# Fitting a minibinder to an IS66 transposase domain

How can a small protein cover an oily surface while accommodating the charges scattered around it? That is the problem posed by this IS66 transposase central domain-containing protein from Verrucomicrobiota, whose helices mix aromatic and aliphatic side chains with arginines.

Target sequence: MRGLTPEMSCFAHISRKFKEARSDYPRITARILLLIGSIYQVEKRLKQERAGPLERQRARWLESRKPYEHLVKLTKRLQRSKKIIPRSNLGKALAYAVAQLPHLEPCFIDGQIEFDNNLTENAVRPTKLGHKNWMFIGGEHTGWRSAVMYTFVEQVRRHGADPFAYFEWVFEKLMQNPPSEELENLLPLHWINERARAAKPTEIEATNVA

Starting binder, 70 residues: MDKEMIELLKELKDLFQKLKNFKPKSEEDKEELEELKDELYAVLSSKEYSLSNPDDIDKIFDRIEKFLSR

Structure prediction before any mutation:
Amino acid sequence: MRGLTPEMSCFAHISRKFKEARSDYPRITARILLLIGSIYQVEKRLKQERAGPLERQRARWLESRKPYEHLVKLTKRLQRSKKIIPRSNLGKALAYAVAQLPHLEPCFIDGQIEFDNNLTENAVRPTKLGHKNWMFIGGEHTGWRSAVMYTFVEQVRRHGADPFAYFEWVFEKLMQNPPSEELENLLPLHWINERARAAKPTEIEATNVA
Amino acid sequence: MDKEMIELLKELKDLFQKLKNFKPKSEEDKEELEELKDELYAVLSSKEYSLSNPDDIDKIFDRIEKFLSR
């Protein structure tokens, strides 16, 4: 193991292998690299803030857990895809990631464990990690759906609720093919009002079941 | 604002129904369909994801529509 550079750590190796696959599978690798980059941004912020182990564990659980879980699910599904040649750069990167990503799960339990011990200067750099700037990016784009999605998130957060719980609920309703005139009832304010009624003292156990 | 939000819900509803009713004719179509569902879920379900990738929902929407129209 002597002679390994810092960029040769487990997560850095994963990132590098997907970078090498970018030319052959640009959309898939870009998606994977954005997930990796969002995790690195959390780690970079924690390092700059000199966060202690407990704060690191909390931030990882709140901010990196979902991108990490998605990365694990996505890489496993892509590895099984017949469209990806196993010996290609992407196929090799997927096999490596599927084998190595589980070794990072302890980072979510123990904040002393390094997610990556060297990556603030060599990290994948997602172009749009300044979260506030998305609402104020002017100019032409095909991103109206993304801007509207941010509005959903902002409304839910403004009322102290979890946007992930909202989207899970609304997607389940949309899969039931509701009439178009009922879609107004799926807006965040209606969901927040329904939650408030369900959270009455006699309904607390019912919300845990739902 | 509410008009655009309802319009997006309508597009997502229609997209979910098209995906549900699509009958893949080959193993390759089945695999591509599963990949598209995974990417759609990823784009739509993550707070960090939605905020860090503002163009991704438009791109995945266009890819799914193209896939379903062949």

All structures and binding effects here are model predictions, not experimental findings. Each step alters the current lead, the best design so far, and its changes are kept only if they improve on it.

## Helices 1 and 3 and their surroundings

Q: What does L8R+K10H do?

A: The predicted effect is strongly negative. Binder Leu8 lies against target Trp144, Arg145, Val148 and Met149; arginine keeps only Trp144 and Val148, and binder Glu11 loses its salt bridge to target Arg145. His10 retains target Leu183, so a charge in leucine's greasy seat is the likelier problem.

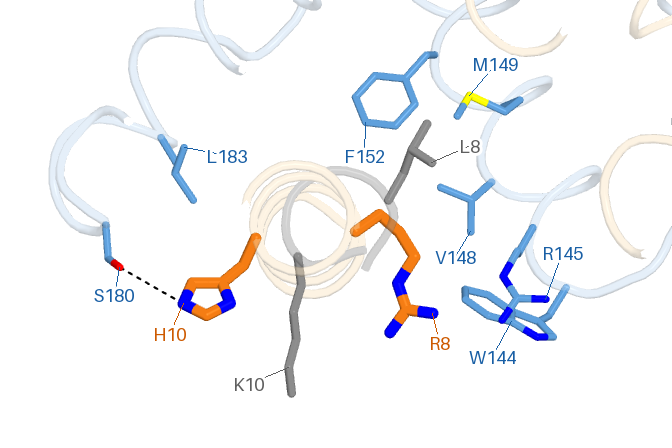
L8R+K10H near target Arg145 and Leu183, with old side chains gray, new ones orange and target residues blue. Here and below, any dashes link polar atoms that lie close in one sampled model; the text counts only contacts that most of the models share.

Q: How does Q17Y+E32D fare?

A: It roughly ties in silico. Tyr17 stays against target Asn177 but drops glutamine's hydrogen bond to the Met175 backbone, suggesting that bond is dispensable. Binder position 32 has no lasting contact either way.

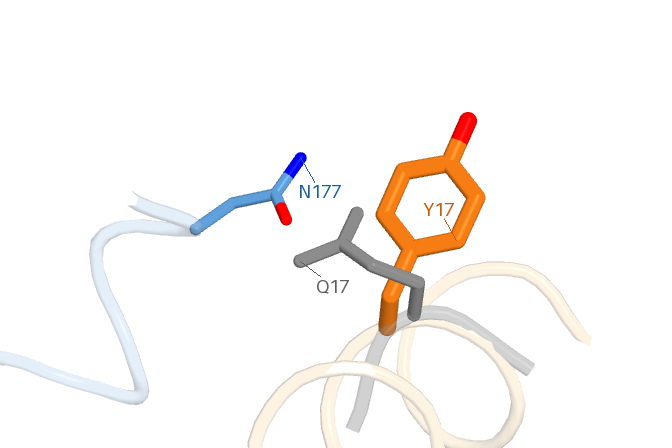
Q17Y beside target Asn177.

Q: What follows from I6A+L12A?

A: The modelled interaction gets weaker. Ala6 only grazes target Glu184 and Leu187, where isoleucine packed, and Ala12 loses target Leu174. Both truncations probably leave nonpolar surface uncovered.

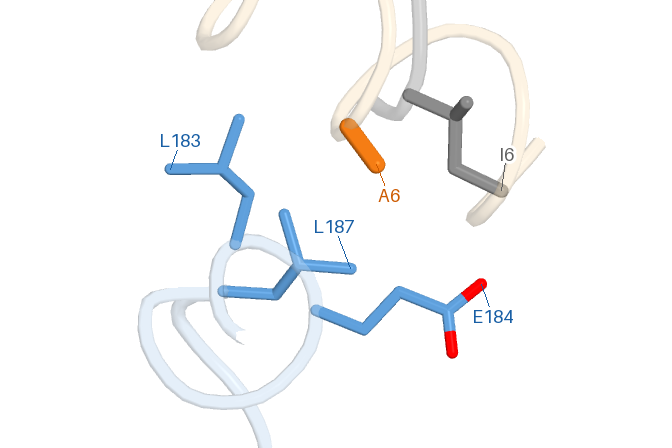
I6A near target Leu183, Glu184 and Leu187.

Q: And P54L+D58H?

A: This outperforms the start in silico and becomes the current lead. Leu54 exchanges proline's contact with target Trp134 and backbone hydrogen bond to Ser146 for packing against Ser146, Met149 and Tyr150. His58 gives up aspartate's salt bridge to target Arg145, but bonds to that residue's backbone and reaches Met149. Fuller coverage of this target helix may explain the gain, though neither change is tested alone.

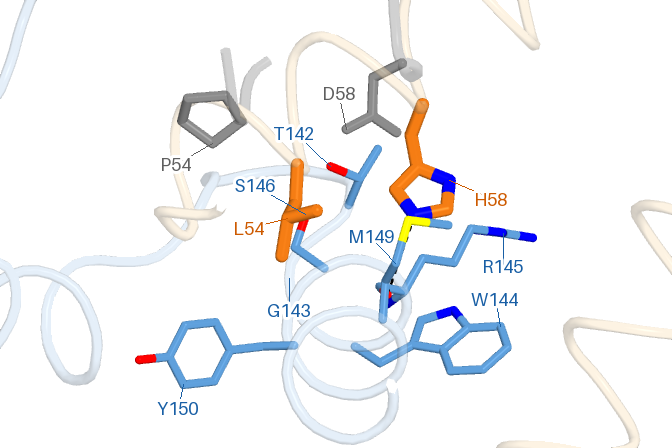
P54L+D58H beside target Arg145, Ser146, Met149 and Tyr150.

Q: What happens with I57F+H58Y?

A: The predicted effect is negative. Phe57 engages target Met149 and Phe171, where isoleucine merely brushed Met149. Tyr58, however, loses histidine's bond to the target Arg145 backbone and its contacts with Ser146 and Met149, perhaps outweighing that addition.

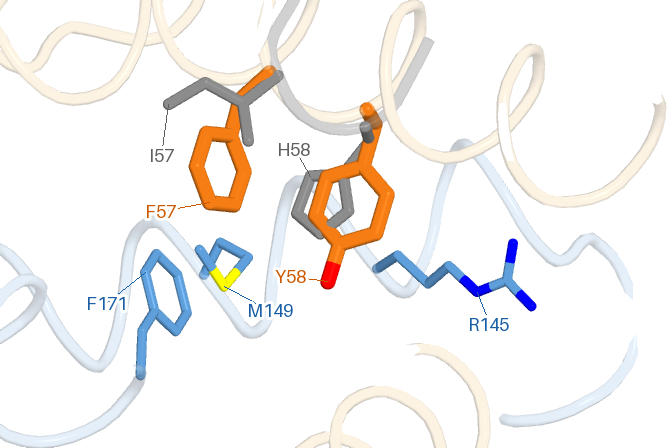
I57F+H58Y with target Arg145, Met149 and Phe171.

Q: How does I6V+F16L compare?

A: It underperforms in silico. Both smaller side chains keep their target partners, around Leu187 and Phe171 respectively. They may fill the space less well, and as the binder shifts, its His58 loses target Arg145.

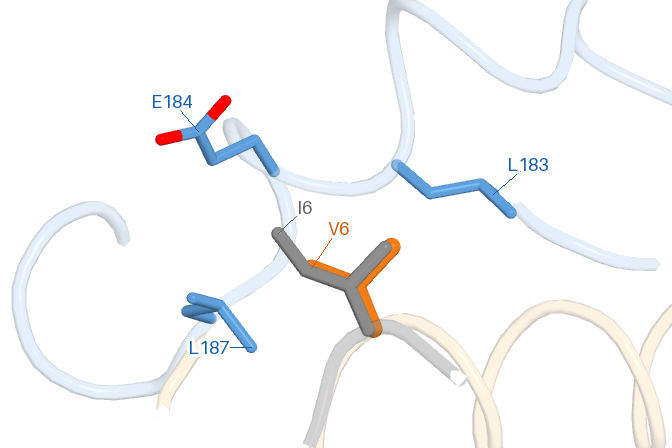
I6V against target Leu183, Glu184 and Leu187.

## Where helix 2 turns into helix 3

Q: What comes of Y49M+D55G?

A: The modelled interaction weakens. In the binder's loop, Tyr49 rests against target Val153, Arg157, Pro163 and Phe167, while methionine holds none of them. Asp55 only skimmed the target, so the missing ring is a plausible cause, although glycine could also loosen helix 3.

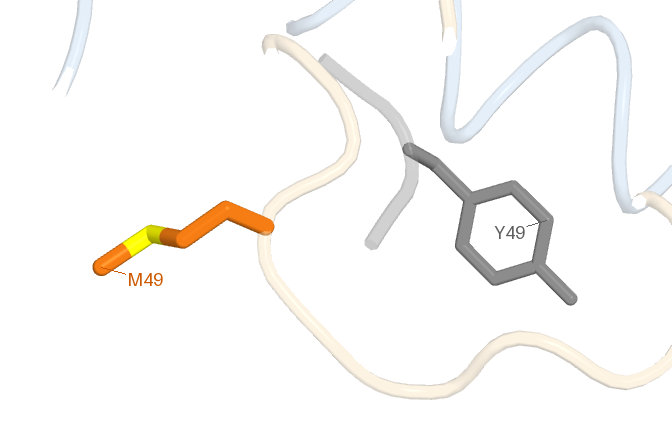
Y49M, with no target residue close enough to draw.

Q: What about V43I+D56Y?

A: The predicted effect is positive, and both changes join the current lead. Val43 hardly reached target Leu34, and Asp56 had no steady partner. Now Ile43 and Tyr56 both meet target Trp134, with the tyrosine also touching Gly138. Together they probably shelter the broad indole ring from water.

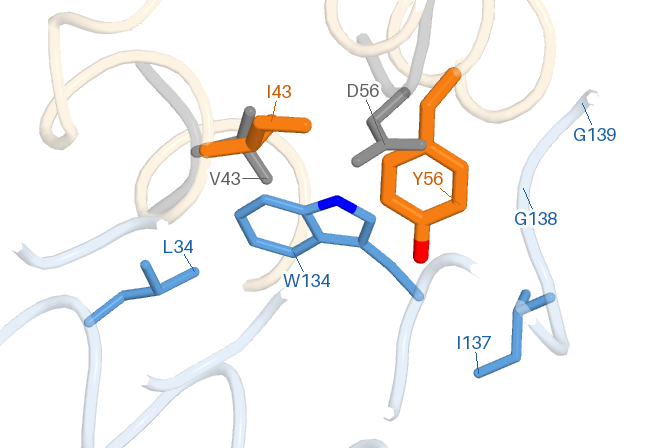
V43I+D56Y near target Leu34, Trp134 and Gly138.

Q: Where does K10R+I43F land?

A: It underperforms the current lead in silico. Arg10 keeps target Leu183 and Phe43 keeps target Trp134, so their own contacts explain little. Elsewhere, binder Leu8 loses target Met149, and binder Leu54 loses target Ser146.

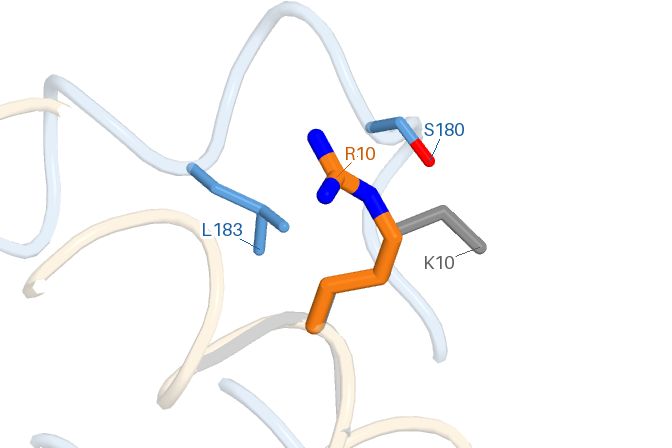
K10R beside target Ser180 and Leu183.

Q: What is the effect of I43M+L54V?

A: The modelled interaction gets much weaker. Met43 lets go of target Trp134, while Val54 loses target Ser146 and Met149 and scarcely reaches Tyr150. Flexible methionine and short valine seem to loosen separate hydrophobic anchors, and the binder shifts.

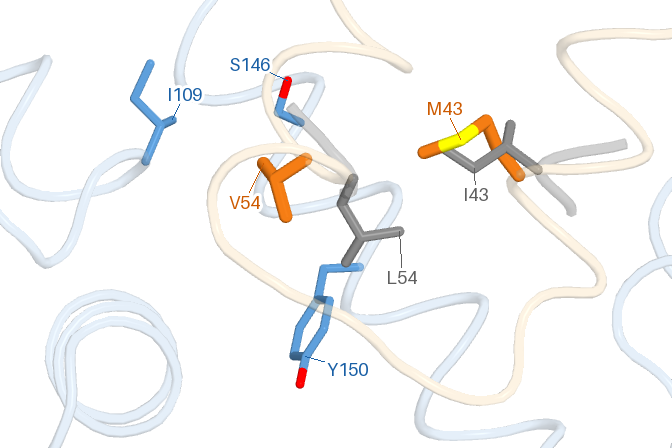
I43M+L54V with target Ile109, Ser146 and Tyr150.

## Polar edges of the interface

Q: How does E11R+S45A turn out?

A: Its predicted effect is negative. The salt bridge from binder Glu11 to target Arg145 gives way to neighbouring positive charges. Ala45 preserves serine's contact with target Phe164, making repulsion the more plausible explanation.

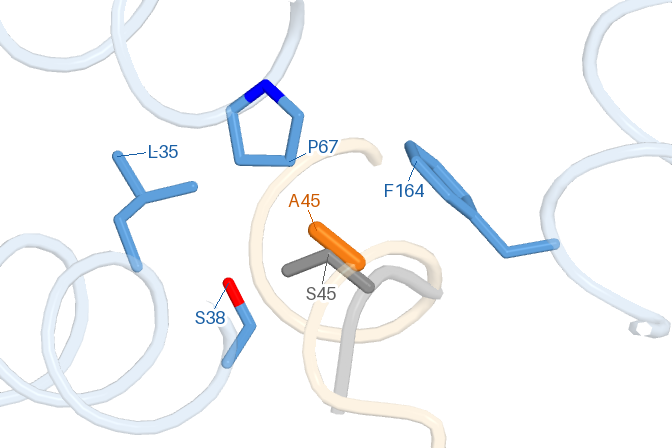
S45A near target Leu35, Pro67 and Phe164.

Q: What does K13R+I57V bring?

A: The modelled interaction is essentially unchanged. Like lysine, Arg13 hydrogen-bonds to target Ser180 and the Pro178 backbone, and it also touches Leu174. Val57 brushes target Met149 as isoleucine did. The current lead stays.

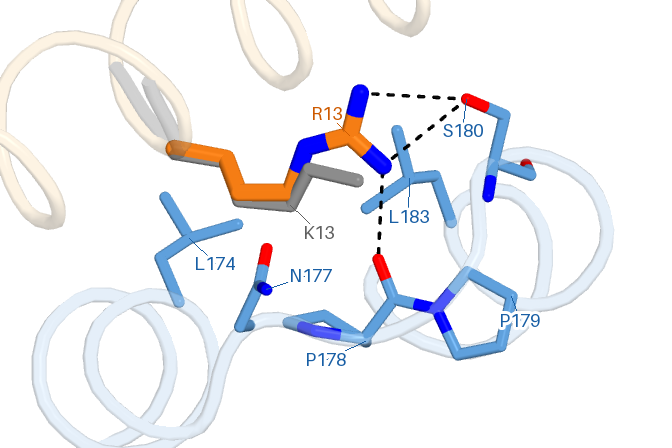
K13R among target Leu174, Pro178 and Ser180.

Q: And E11L+D38S?

A: The predicted effect is about neutral, so neither is kept. Leu11 trades the salt bridge with target Arg145 for contact with Trp144. Ser38 loses aspartate's links to target His70, Leu74 and Arg77. New salt bridges in the shifted complex, including binder Asp62 to target Arg145, may compensate.

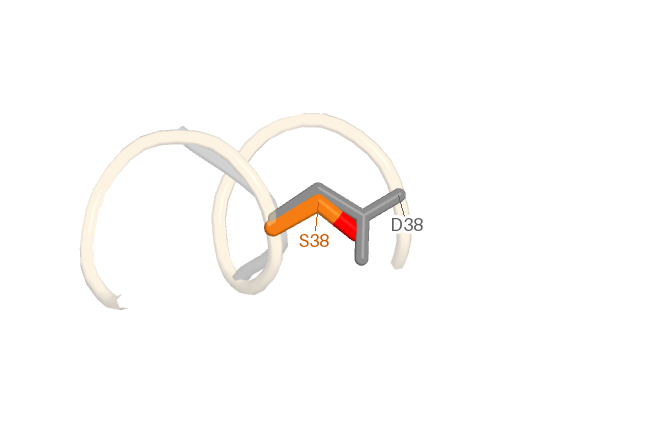
D38S, with no target residue near enough to show.

## Along the helical faces

Q: What results from L9Q+K13Y?

A: It underperforms severely in silico, and no reliable bound arrangement emerges. Binder Leu9 had nestled among target Phe152, Leu174 and Leu186, while Lys13 bonded to target Pro178 and Ser180. Polar glutamine probably suits that oily patch poorly, but there are no trustworthy new contacts to check.

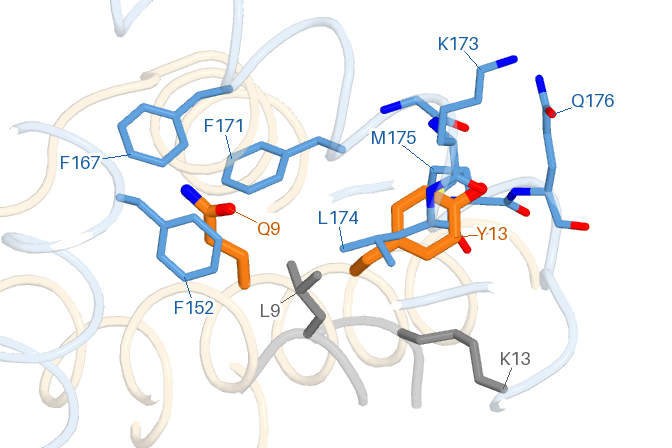
L9Q+K13Y overlaid on the earlier pose, near target Phe152 and Leu174.

Q: How does E31K+L51H perform?

A: The predicted effect is sharply negative. Binder Leu51 sat against target Ser146 and Tyr150, whereas histidine finds no stable partner. Lys31 loses only a faint contact with target Ser81, so the lost leucine packing may matter more.

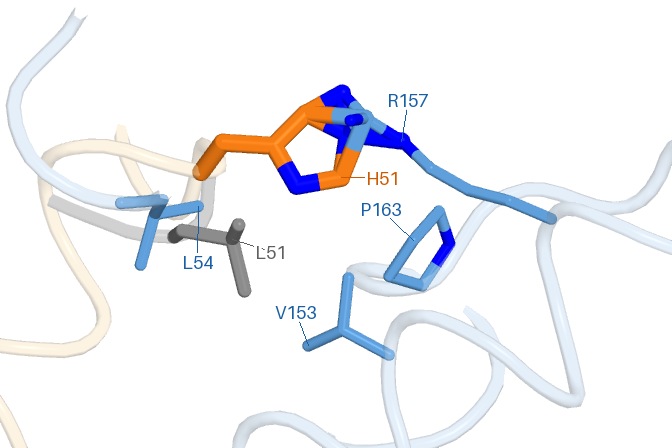
L51H with target Val153, Arg157 and Pro163.

Q: What happens with L8I+L12M?

A: The modelled interaction becomes far weaker. Ile8 loses target Met149 but adds Trp144 and Phe152, and Met12 settles against target Met149, Phe171 and Leu174, which leucine only grazed. Binder Leu9 loses target Leu174, hinting at crowding, but the contacts do not explain so large a drop.

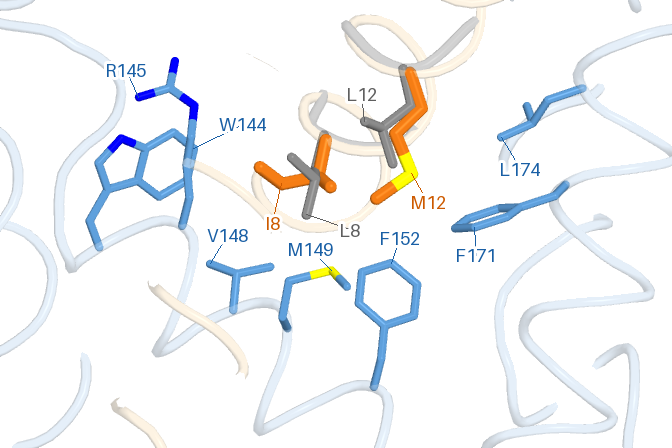
L8I+L12M near target Met149, Phe152 and Leu174.

Q: What does E4L+N53T do?

A: It runs about level in silico and is not retained. Leu4 firms up a marginal contact with target Val148, while Thr53 loses asparagine's light touch on target Thr127 and His131. Both positions appear peripheral.

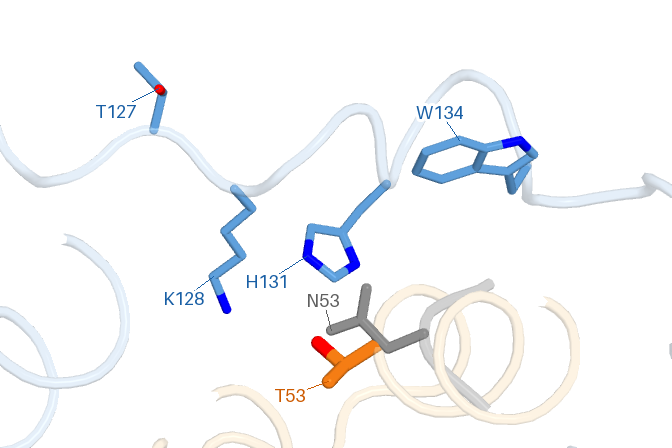
N53T near target Thr127 and His131.

Q: How does F16L+K20Y fare?

A: It underperforms by a wide margin in silico. Leu16 still meets target Phe171, Leu174 and Met175. Tyr20 touches target Met175 but lacks lysine's hydrogen bond to its backbone. Both steps containing F16L lose ground, suggesting the ring matters, though neither isolates it.

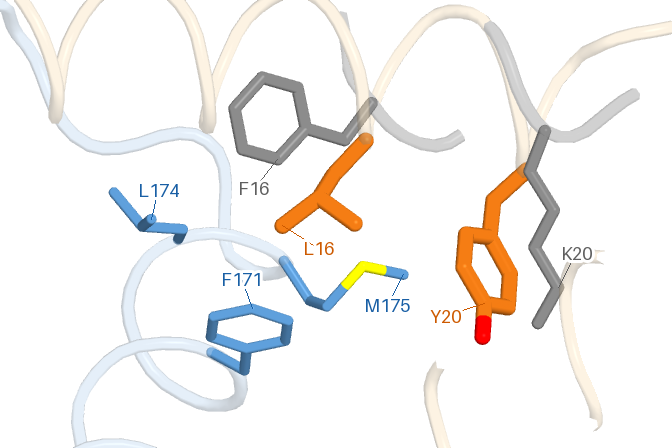
F16L+K20Y against target Phe171, Leu174 and Met175.

## The whole interface

The best design carries V43I+P54L+D56Y+D58H and far outperforms the start in silico, with a confidently predicted interface.

Final sequence: MDKEMIELLKELKDLFQKLKNFKPKSEEDKEELEELKDELYAILSSKEYSLSNLDYIHKIFDRIEKFLSR

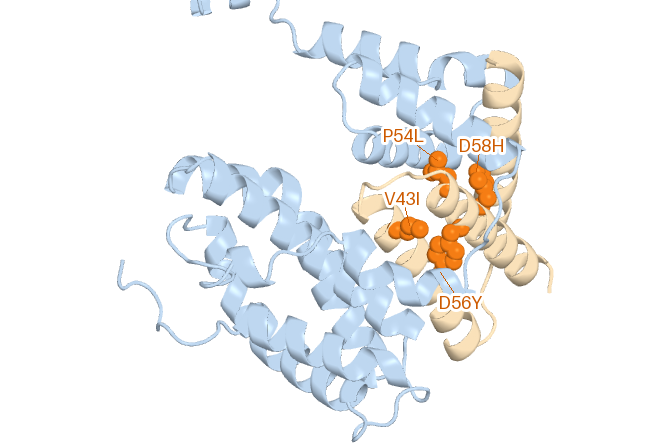
The final complex, with the target pale blue, the binder pale orange and changed side chains as orange spheres.

The predictions favor broad hydrophobic coverage with closely fitted side chains, although paired changes leave individual roles uncertain. On binder helix 1, that means leucines at 8 and 9, isoleucine at 6 and phenylalanine at 16. Further along, they favor Ile43 and Tyr56 around target Trp134, an aromatic Tyr49 in the loop, and Leu51 and Leu54 against target Tyr150.

The favored polar side chains reach the target backbone: binder His58, Lys20, and lysine or arginine at 13. Binder positions 4, 17, 32 and 53 look more forgiving. The models argue against polar groups at 8, 9 or 51, a positive charge at 11 facing target Arg145, and shrinking or reshaping the hydrophobic anchors, even when the change looks conservative.